Q: The target is bacterial cytosine deaminase, with this sequence: MSGTLSDQHLLAEALEEARKGVASGGMPFGAVLVIGDRIVSRGHNRQIQDGDFLAHAEMTCLGAFLKSHPGPLKGDVVLAATEAPCPMCAGAAIVAGVSRIVIGETHHYSGAHDWLQTQEVELAVYQDPACIDLVTEFRRDHADRWNRFSAG

The starting binder is a nanobody: EVQLVESGGGVVQPGRSLRLSCAASGFSISDYPMHWVRQAPGKGLEWIGNIGPDGGTNYNPSLKSLVTISRDDSTNTLYLQMNSLRAEDTAIYYCARLQFIILRRGRLLGASGYWGKGTLVTVSS

The two are predicted to dock like this:
Amino acid sequence: MSGTLSDQHLLAEALEEARKGVASGGMPFGAVLVIGDRIVSRGHNRQIQDGDFLAHAEMTCLGAFLKSHPGPLKGDVVLAATEAPCPMCAGAAIVAGVSRIVIGETHHYSGAHDWLQTQEVELAVYQDPACIDLVTEFRRDHADRWNRFSAG
Amino acid sequence: EVQLVESGGGVVQPGRSLRLSCAASGFSISDYPMHWVRQAPGKGLEWIGNIGPDGGTNYNPSLKSLVTISRDDSTNTLYLQMNSLRAEDTAIYYCARLQFIILRRGRLLGASGYWGKGTLVTVSS
């Protein structure tokens, strides 16, 4: 068996992206893309920073890689996200060839969890305390932004 | 100590409805995603669904039209309503508080957390 990054490690890396997004005035969502036991792309929500309402963390992460690596991707392709993916991001993941989705938390949002179960994808669903806490604190401190820009 | 105790199982005729209960102690069920899982004789674990702290529910798509998950925070009790029961719904039904779940097409491939002992539902004429 080739080396494998743990889901906890992937969520920690996605969380660092989310924190970068918050630090630059954005929403608290991050994602990483893994192929062949290596993180090949990272991204965070850029809706505010880029003025692009569709720039969810997963879209930014996938888009950055697929720009130079046209899909569909093959093999063991993992997308880890701090928050459950919305229907748009879930669809993008499937079209891109993602085979496994690691979800940091569904405490605040369930996303397209049910739809993803109809697809050929594995879901690893966690309630990672650090992922939950980041959103809890953000919702407390920035309720306006949460209500305007959160996936819903 | 975290404890989960299922009840409400038994023998039921095809086409009937049944509500299972799960009494939780040692924690508040409104603080964690709570799950229902079942295991039919000779089969693997099948994830039925969950209810999150926000009250949002997710379901196994193959069961979604037949089941409803709810909870009563004041009694710290989780419920599974099952309708139009069929022979293939015969199984041991578990409630669980899980740190994570690994799912593929409704099959529970992995999980870690606290489980009840289960309650047997037999659908038979």
């Amino acid at each position: 068996m080739s080396g494998t990054l743990s889901d906890q490690h992937l969520l920690a890396e996605a969380l660092e992206e989310a924190r970068k997004g918050v630090a630059s005035g954005g929403m608290p969502f991050g994602a990483v893309l893994v192929i062949g036991d290596r993180i090949v792309s990272r991204g965070h929500n850029r809706q505010i920073q880029d003025g692009d309402f569709l720039a969810h963390a997963e879209m930014t992460c996938l888009g950055a890689f697929l720009k130079s690596h046209p899909g569909p991707l093959k093999g063991d392709v993992v997308l880890a996200a701090t928050e459950a993916p919305c229907p748009m991001c879930a669809g993008a993941a499937i079209v891109a060839g993602v085979s496994r989705i690691v979800i940091g938390e569904t405490h605040h949002y369930s996303g397209a969890h049910d739809w993803l179960q109809t697809q050929e994808v594995e879901l690893a669903v966690y309630q990672d305390p650090a992922c939950i806490d980041l959103v809890t604190e953000f919702r407390r401190d920035h309720a306006d932004r949460w209500n305007r820009f959160s996936a819903g | 100590e975290v404890q989960l105790v299922e009840s409400g199982g038994g023998v039921v005729q095809p086409g009937r409805s049944l509500r299972l209960s799960c009494a939780a102690s040692g924690f508040s069920i409104s603080d964690y995603p709570m799950h229902w899982v079942r295991q039919a004789p000779g089969k693997g674990l099948e994830w039925i669904g969950n209810i999150g702290p926000d009250g949002g529910t997710n379901y196994n798509p193959s069961l979604k039209s037949l089941v409803t998950i709810s909870r009563d925070d004041s009694t710290n009790t989780l419920y599974l309503q099952m309708n139009s029961l069929r022979a293939e719904d015969t199984a041991i039904y578990y409630c669980a508080r899980l740190q994570f779940i690994i799912l593929r097409r409704g099959r529970l491939l992995g999980a870690s957390g606290y489980w009840g002992k289960g309650t047997l539902v037999t659908v038979s004429s």

All structures and binding outcomes here are computed predictions, and none is measured in an experiment.

Is the binder's Y59->N variant predicted to improve on the starting design?

A: Yes, it is an improvement and becomes the running best. Position 59, in CDR2, hydrogen bonds to target D114 through its backbone with either side chain. Elsewhere, binder L103 and G106 pick up contacts with target Q117 as binder W47 loses its own, and binder R105 bonds to the backbone of target T118. A smaller side chain may let the binder settle differently against this helix.

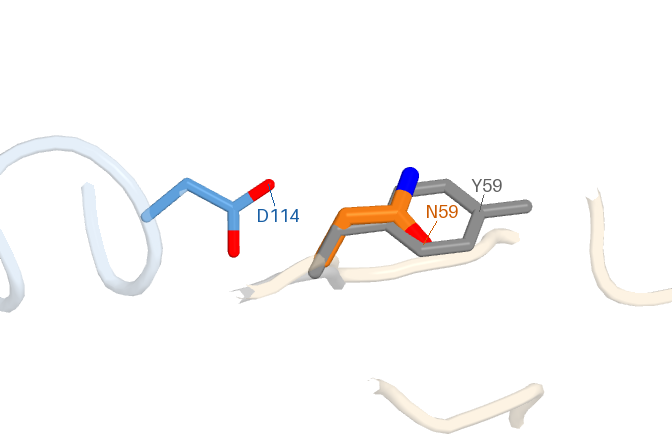
Y59->N beside target D114, with the old side chain in gray, the new one in orange and the target in blue. Each close-up shows one of several predicted models, with close polar atoms joined by dashes; a bond that most other predictions lack is treated as absent in the text.

Q: Does N58->K compromise predicted binding relative to the running best?

A: Yes, it does, so N58 stays. This CDR2 asparagine hydrogen bonds to target S110 and rests against H113 and D114. Lysine touches S110 and H113 but gives up the hydrogen bond and the D114 contact, and neighboring binder N59 also loses its bond to D114. The spot seems to suit a short polar group better than a long, charged one.

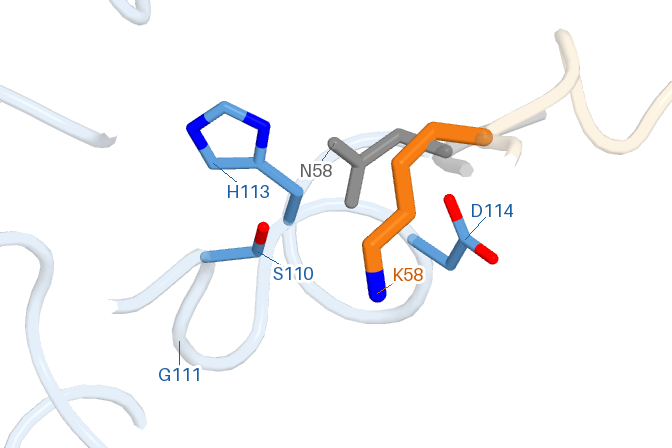
N58->K with target S110, G111, H113 and D114.

Q: True or false: with I101->Y, the binder is expected to bind less well than the running best.

A: False; it is predicted to bind better, and the substitution is carried forward. In CDR3, both residues lie against target V125 and pair with its backbone. Tyrosine also reaches target H113 with a hydrogen bond, while binder L109 slips away from target E122. The gain could come from the flat ring's fit between strand and helix, so the new bond need not be the cause.

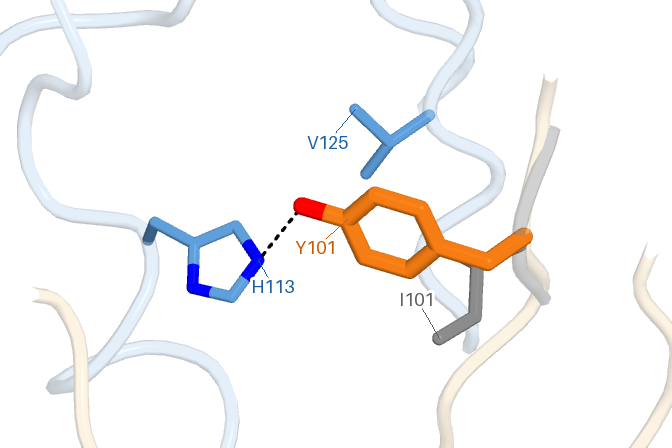
I101->Y with target H113 and V125.

Q: Does the Q99->S variant lose or gain predicted affinity?

A: Neither, and the running best keeps Q99. This CDR3 position meets target Q127 through a hydrogen bond between backbones, which serine also makes. Glutamine's longer side chain appears to add little.

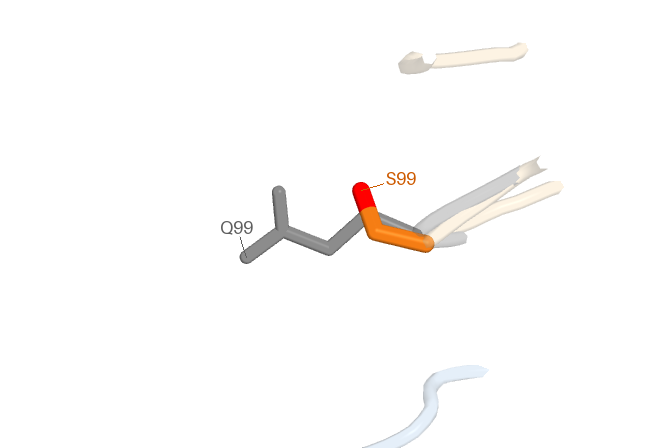
Q99->S, with no target residue near enough to be drawn.

Q: Is Y101->T predicted to be an improvement on the running best?

A: No, it is a step backward, and Y101 stays. Threonine preserves the backbone pairing with target V125, but neither fits against that residue nor bonds to target H113. The backbone link from binder Q99 to target Q127 goes too. Threonine is probably too short to cover this surface, which may loosen the adjoining stretch of loop.

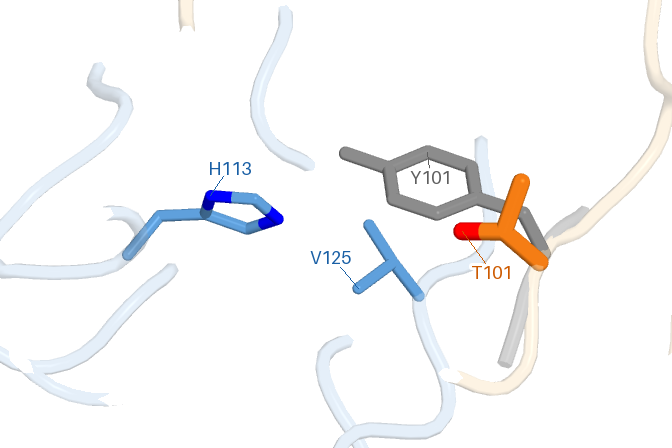
Y101->T with target H113 and V125.

Q: Does R104->G weaken modelled binding?

A: No, it matches the running best, which stays as it is. The CDR3 arginine forms a salt bridge with target E120, whereas glycine only grazes target Q117 and V121. Binder residues 31 to 33 gain contacts with target H107, while links to target S110, D114 and Q127 drop away elsewhere. Either the salt bridge contributes little or the rearrangement offsets its loss.

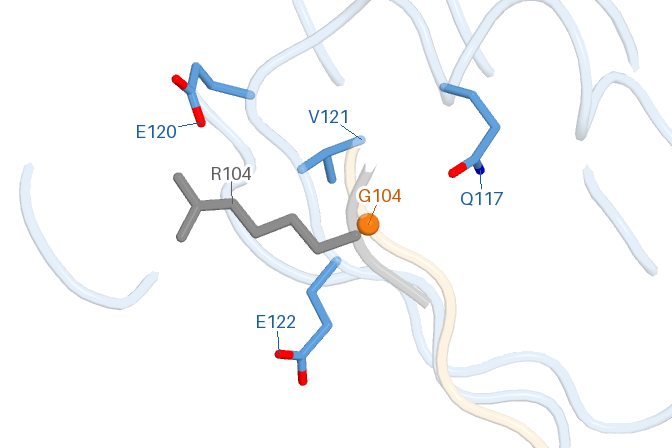
R104->G with target Q117, E120, V121 and E122.

Q: True or false: L103->G leaves predicted binding weaker than in the running best.

A: True, and by a large margin, so L103 is retained. This CDR3 leucine leans on target Q117 while its backbone pairs with target L123. Glycine keeps only the pairing, and new contacts from binder P33 to target H107 and binder W47 to target Q117 do not compensate. Removing the side chain likely leaves a gap and makes the loop more flexible.

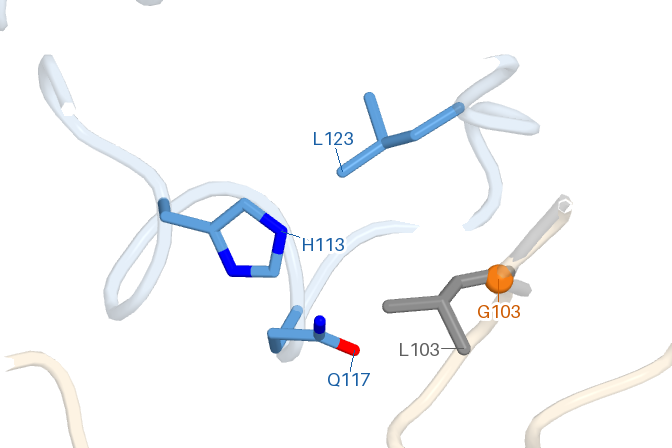
L103->G with target H113, Q117 and L123.

Q: Is affinity expected to rise or fall with N59->S?

A: It stays about level, and N59 remains. Serine makes the same backbone hydrogen bond to target D114. Since serine matches asparagine and asparagine beats tyrosine, a small polar residue seems sufficient here.

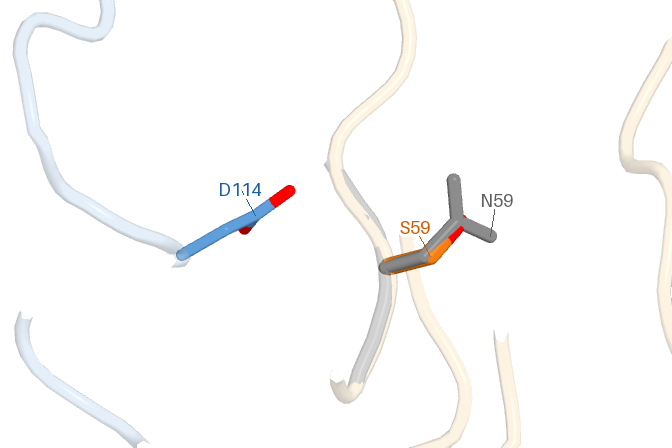
N59->S with target D114.

Q: Do the predictions make L103->F an improvement on the running best?

A: No, it is a large step backward and is dropped. Phenylalanine keeps the Q117 contact and the L123 backbone bond on the target, and also presses against target H113 and L123. Binder W47 gains a contact with Q117 as well. These added contacts do not explain the decline, though a rigid ring may be the wrong shape for a space that accommodates leucine.

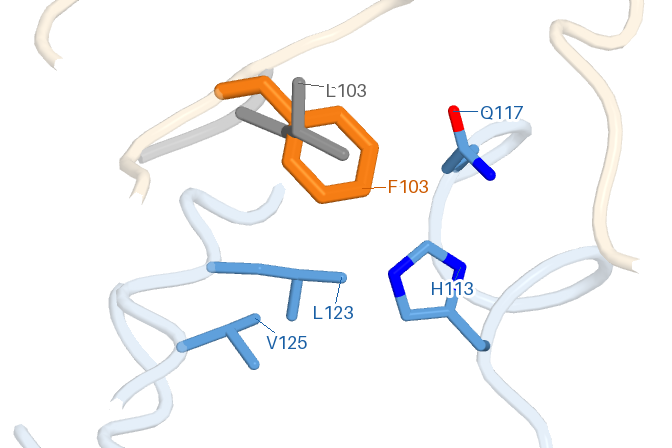
L103->F with target H113, Q117, L123 and V125.

Q: Does R104->M compromise computed binding?

A: No, it is on a par with the running best, which keeps arginine. Methionine trades the salt bridge to target E120 for close contact along target E120, V121 and E122. Together with the glycine candidate, this suggests that position 104 does not need a positive charge.

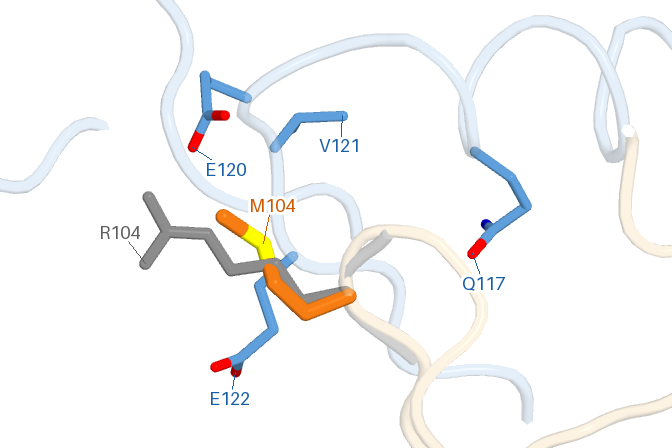
R104->M with target Q117, E120, V121 and E122.

Q: True or false: with L109->M, the binder is predicted to hold the target less well.

A: False; it is predicted to bind about as well, and the running best is unchanged. This CDR3 leucine only brushes target E122, and methionine finds no lasting contact. Exchanging one hydrophobic residue for another at the fringe of the interface apparently matters little.

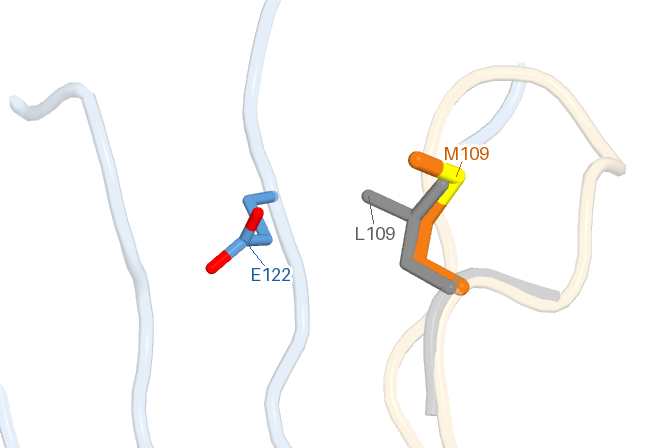
L109->M with target E122.

Q: Does Y101->H gain or lose modelled affinity against the running best?

A: Neither, so Y101 stays. Histidine keeps both the backbone bond and the snug contact with target V125, but lacks the hydrogen bond to target H113. The binder's CDR1 gains contacts at target T106 and H107, while binder P33, W47 and N58 lose links to target Q127, H113 and S110, respectively. With isoleucine and threonine both behind tyrosine, an aromatic ring looks more important than the H113 bond.

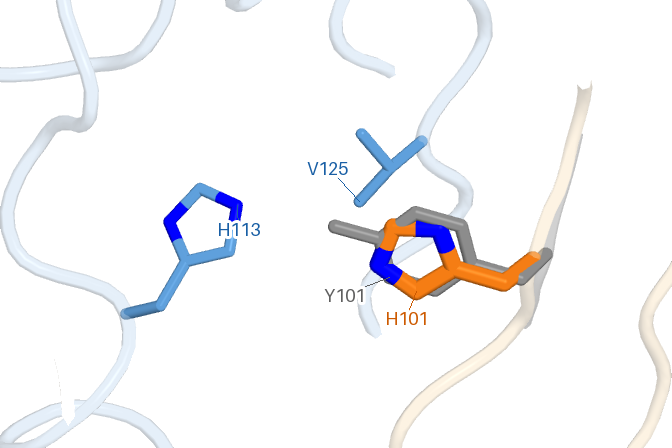
Y101->H with target H113 and V125.

Q: Is the L103->E candidate predicted to improve on the running best?

A: No, it is far worse, and leucine stays. Glutamate still touches target Q117, even adds a hydrogen bond to it, and keeps the backbone pairing with target L123. Binder G106 loses its bond to Q117, while binder W47 gains contact there and binder D31 bonds to target H107. A plausible cause is the cost of drawing a charged group out of water into a site that prefers a nonpolar one.

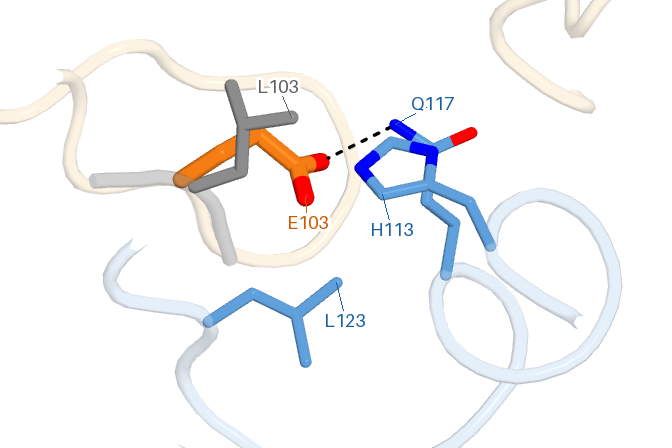
L103->E with target H113, Q117 and L123.

Q: Does Q99->D compromise predicted binding?

A: No, it is an improvement and becomes the running best. The backbone bond to target Q127 is unchanged. In CDR1, binder D31 and Y32 engage target H107, and binder P33 exchanges target Q127 for T106. Binder W47 loses contact with target H113, and binder N58 loses a hydrogen bond to target S110. The same shifts accompany Y101->H without a gain, so the contacts alone do not explain this result.

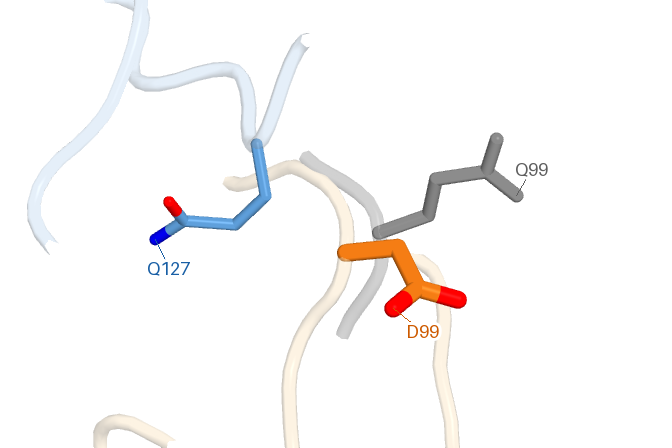
Q99->D with target Q127.

Q: True or false: with R104->K, expected binding falls below that of the running best.

A: False; predicted binding is about equal, and R104 is kept. Lysine preserves the salt bridge to target E120 and lies along target E120, V121 and E122, while binder R105 gains contact with target Q119. These extra contacts bring no clear benefit, consistent with a tolerant position.

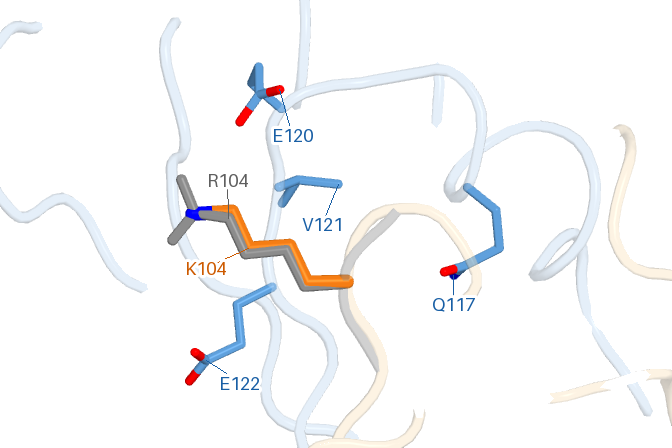
R104->K with target Q117, E120, V121 and E122.

Q: Which candidate is best overall?

A: The one carrying Y59->N/I101->Y/Q99->D, which is predicted to bind far better than the starting design and has a confidently modelled interface. Its sequence is: EVQLVESGGGVVQPGRSLRLSCAASGFSISDYPMHWVRQAPGKGLEWIGNIGPDGGTNNNPSLKSLVTISRDDSTNTLYLQMNSLRAEDTAIYYCARLDFYILRRGRLLGASGYWGKGTLVTVSS

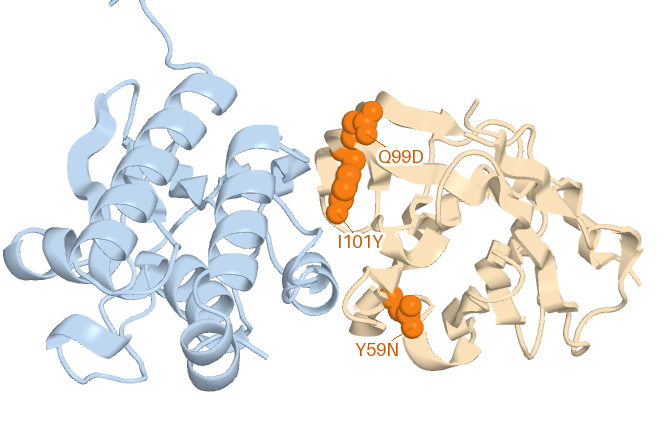
The whole final complex, with the target in pale blue, the binder in pale orange and the side chains of Y59->N/I101->Y/Q99->D as orange spheres.

Q: What does this target want from a binder?

A: The predictions favor a CDR3 whose backbone at positions 99, 101 and 103 pairs with target Q127, V125 and L123, with side chains that fit against this strand and the helix bearing H113 and Q117. That means leucine at binder 103 and an aromatic ring, tyrosine or histidine, at 101. Aspartate is favored at 99, for reasons that remain unclear.

In CDR2, they favor asparagine at 58, which can hydrogen bond around target S110, H113 and D114, and a small polar residue at 59. Binder positions 104 and 109 accept the substitutions tried with little effect.

The changes to avoid are glycine, phenylalanine or glutamate at binder 103 above all, followed by threonine at 101 and lysine at 58. At 103 in particular, the predictions suggest that the right shape and polarity count for more than added contacts.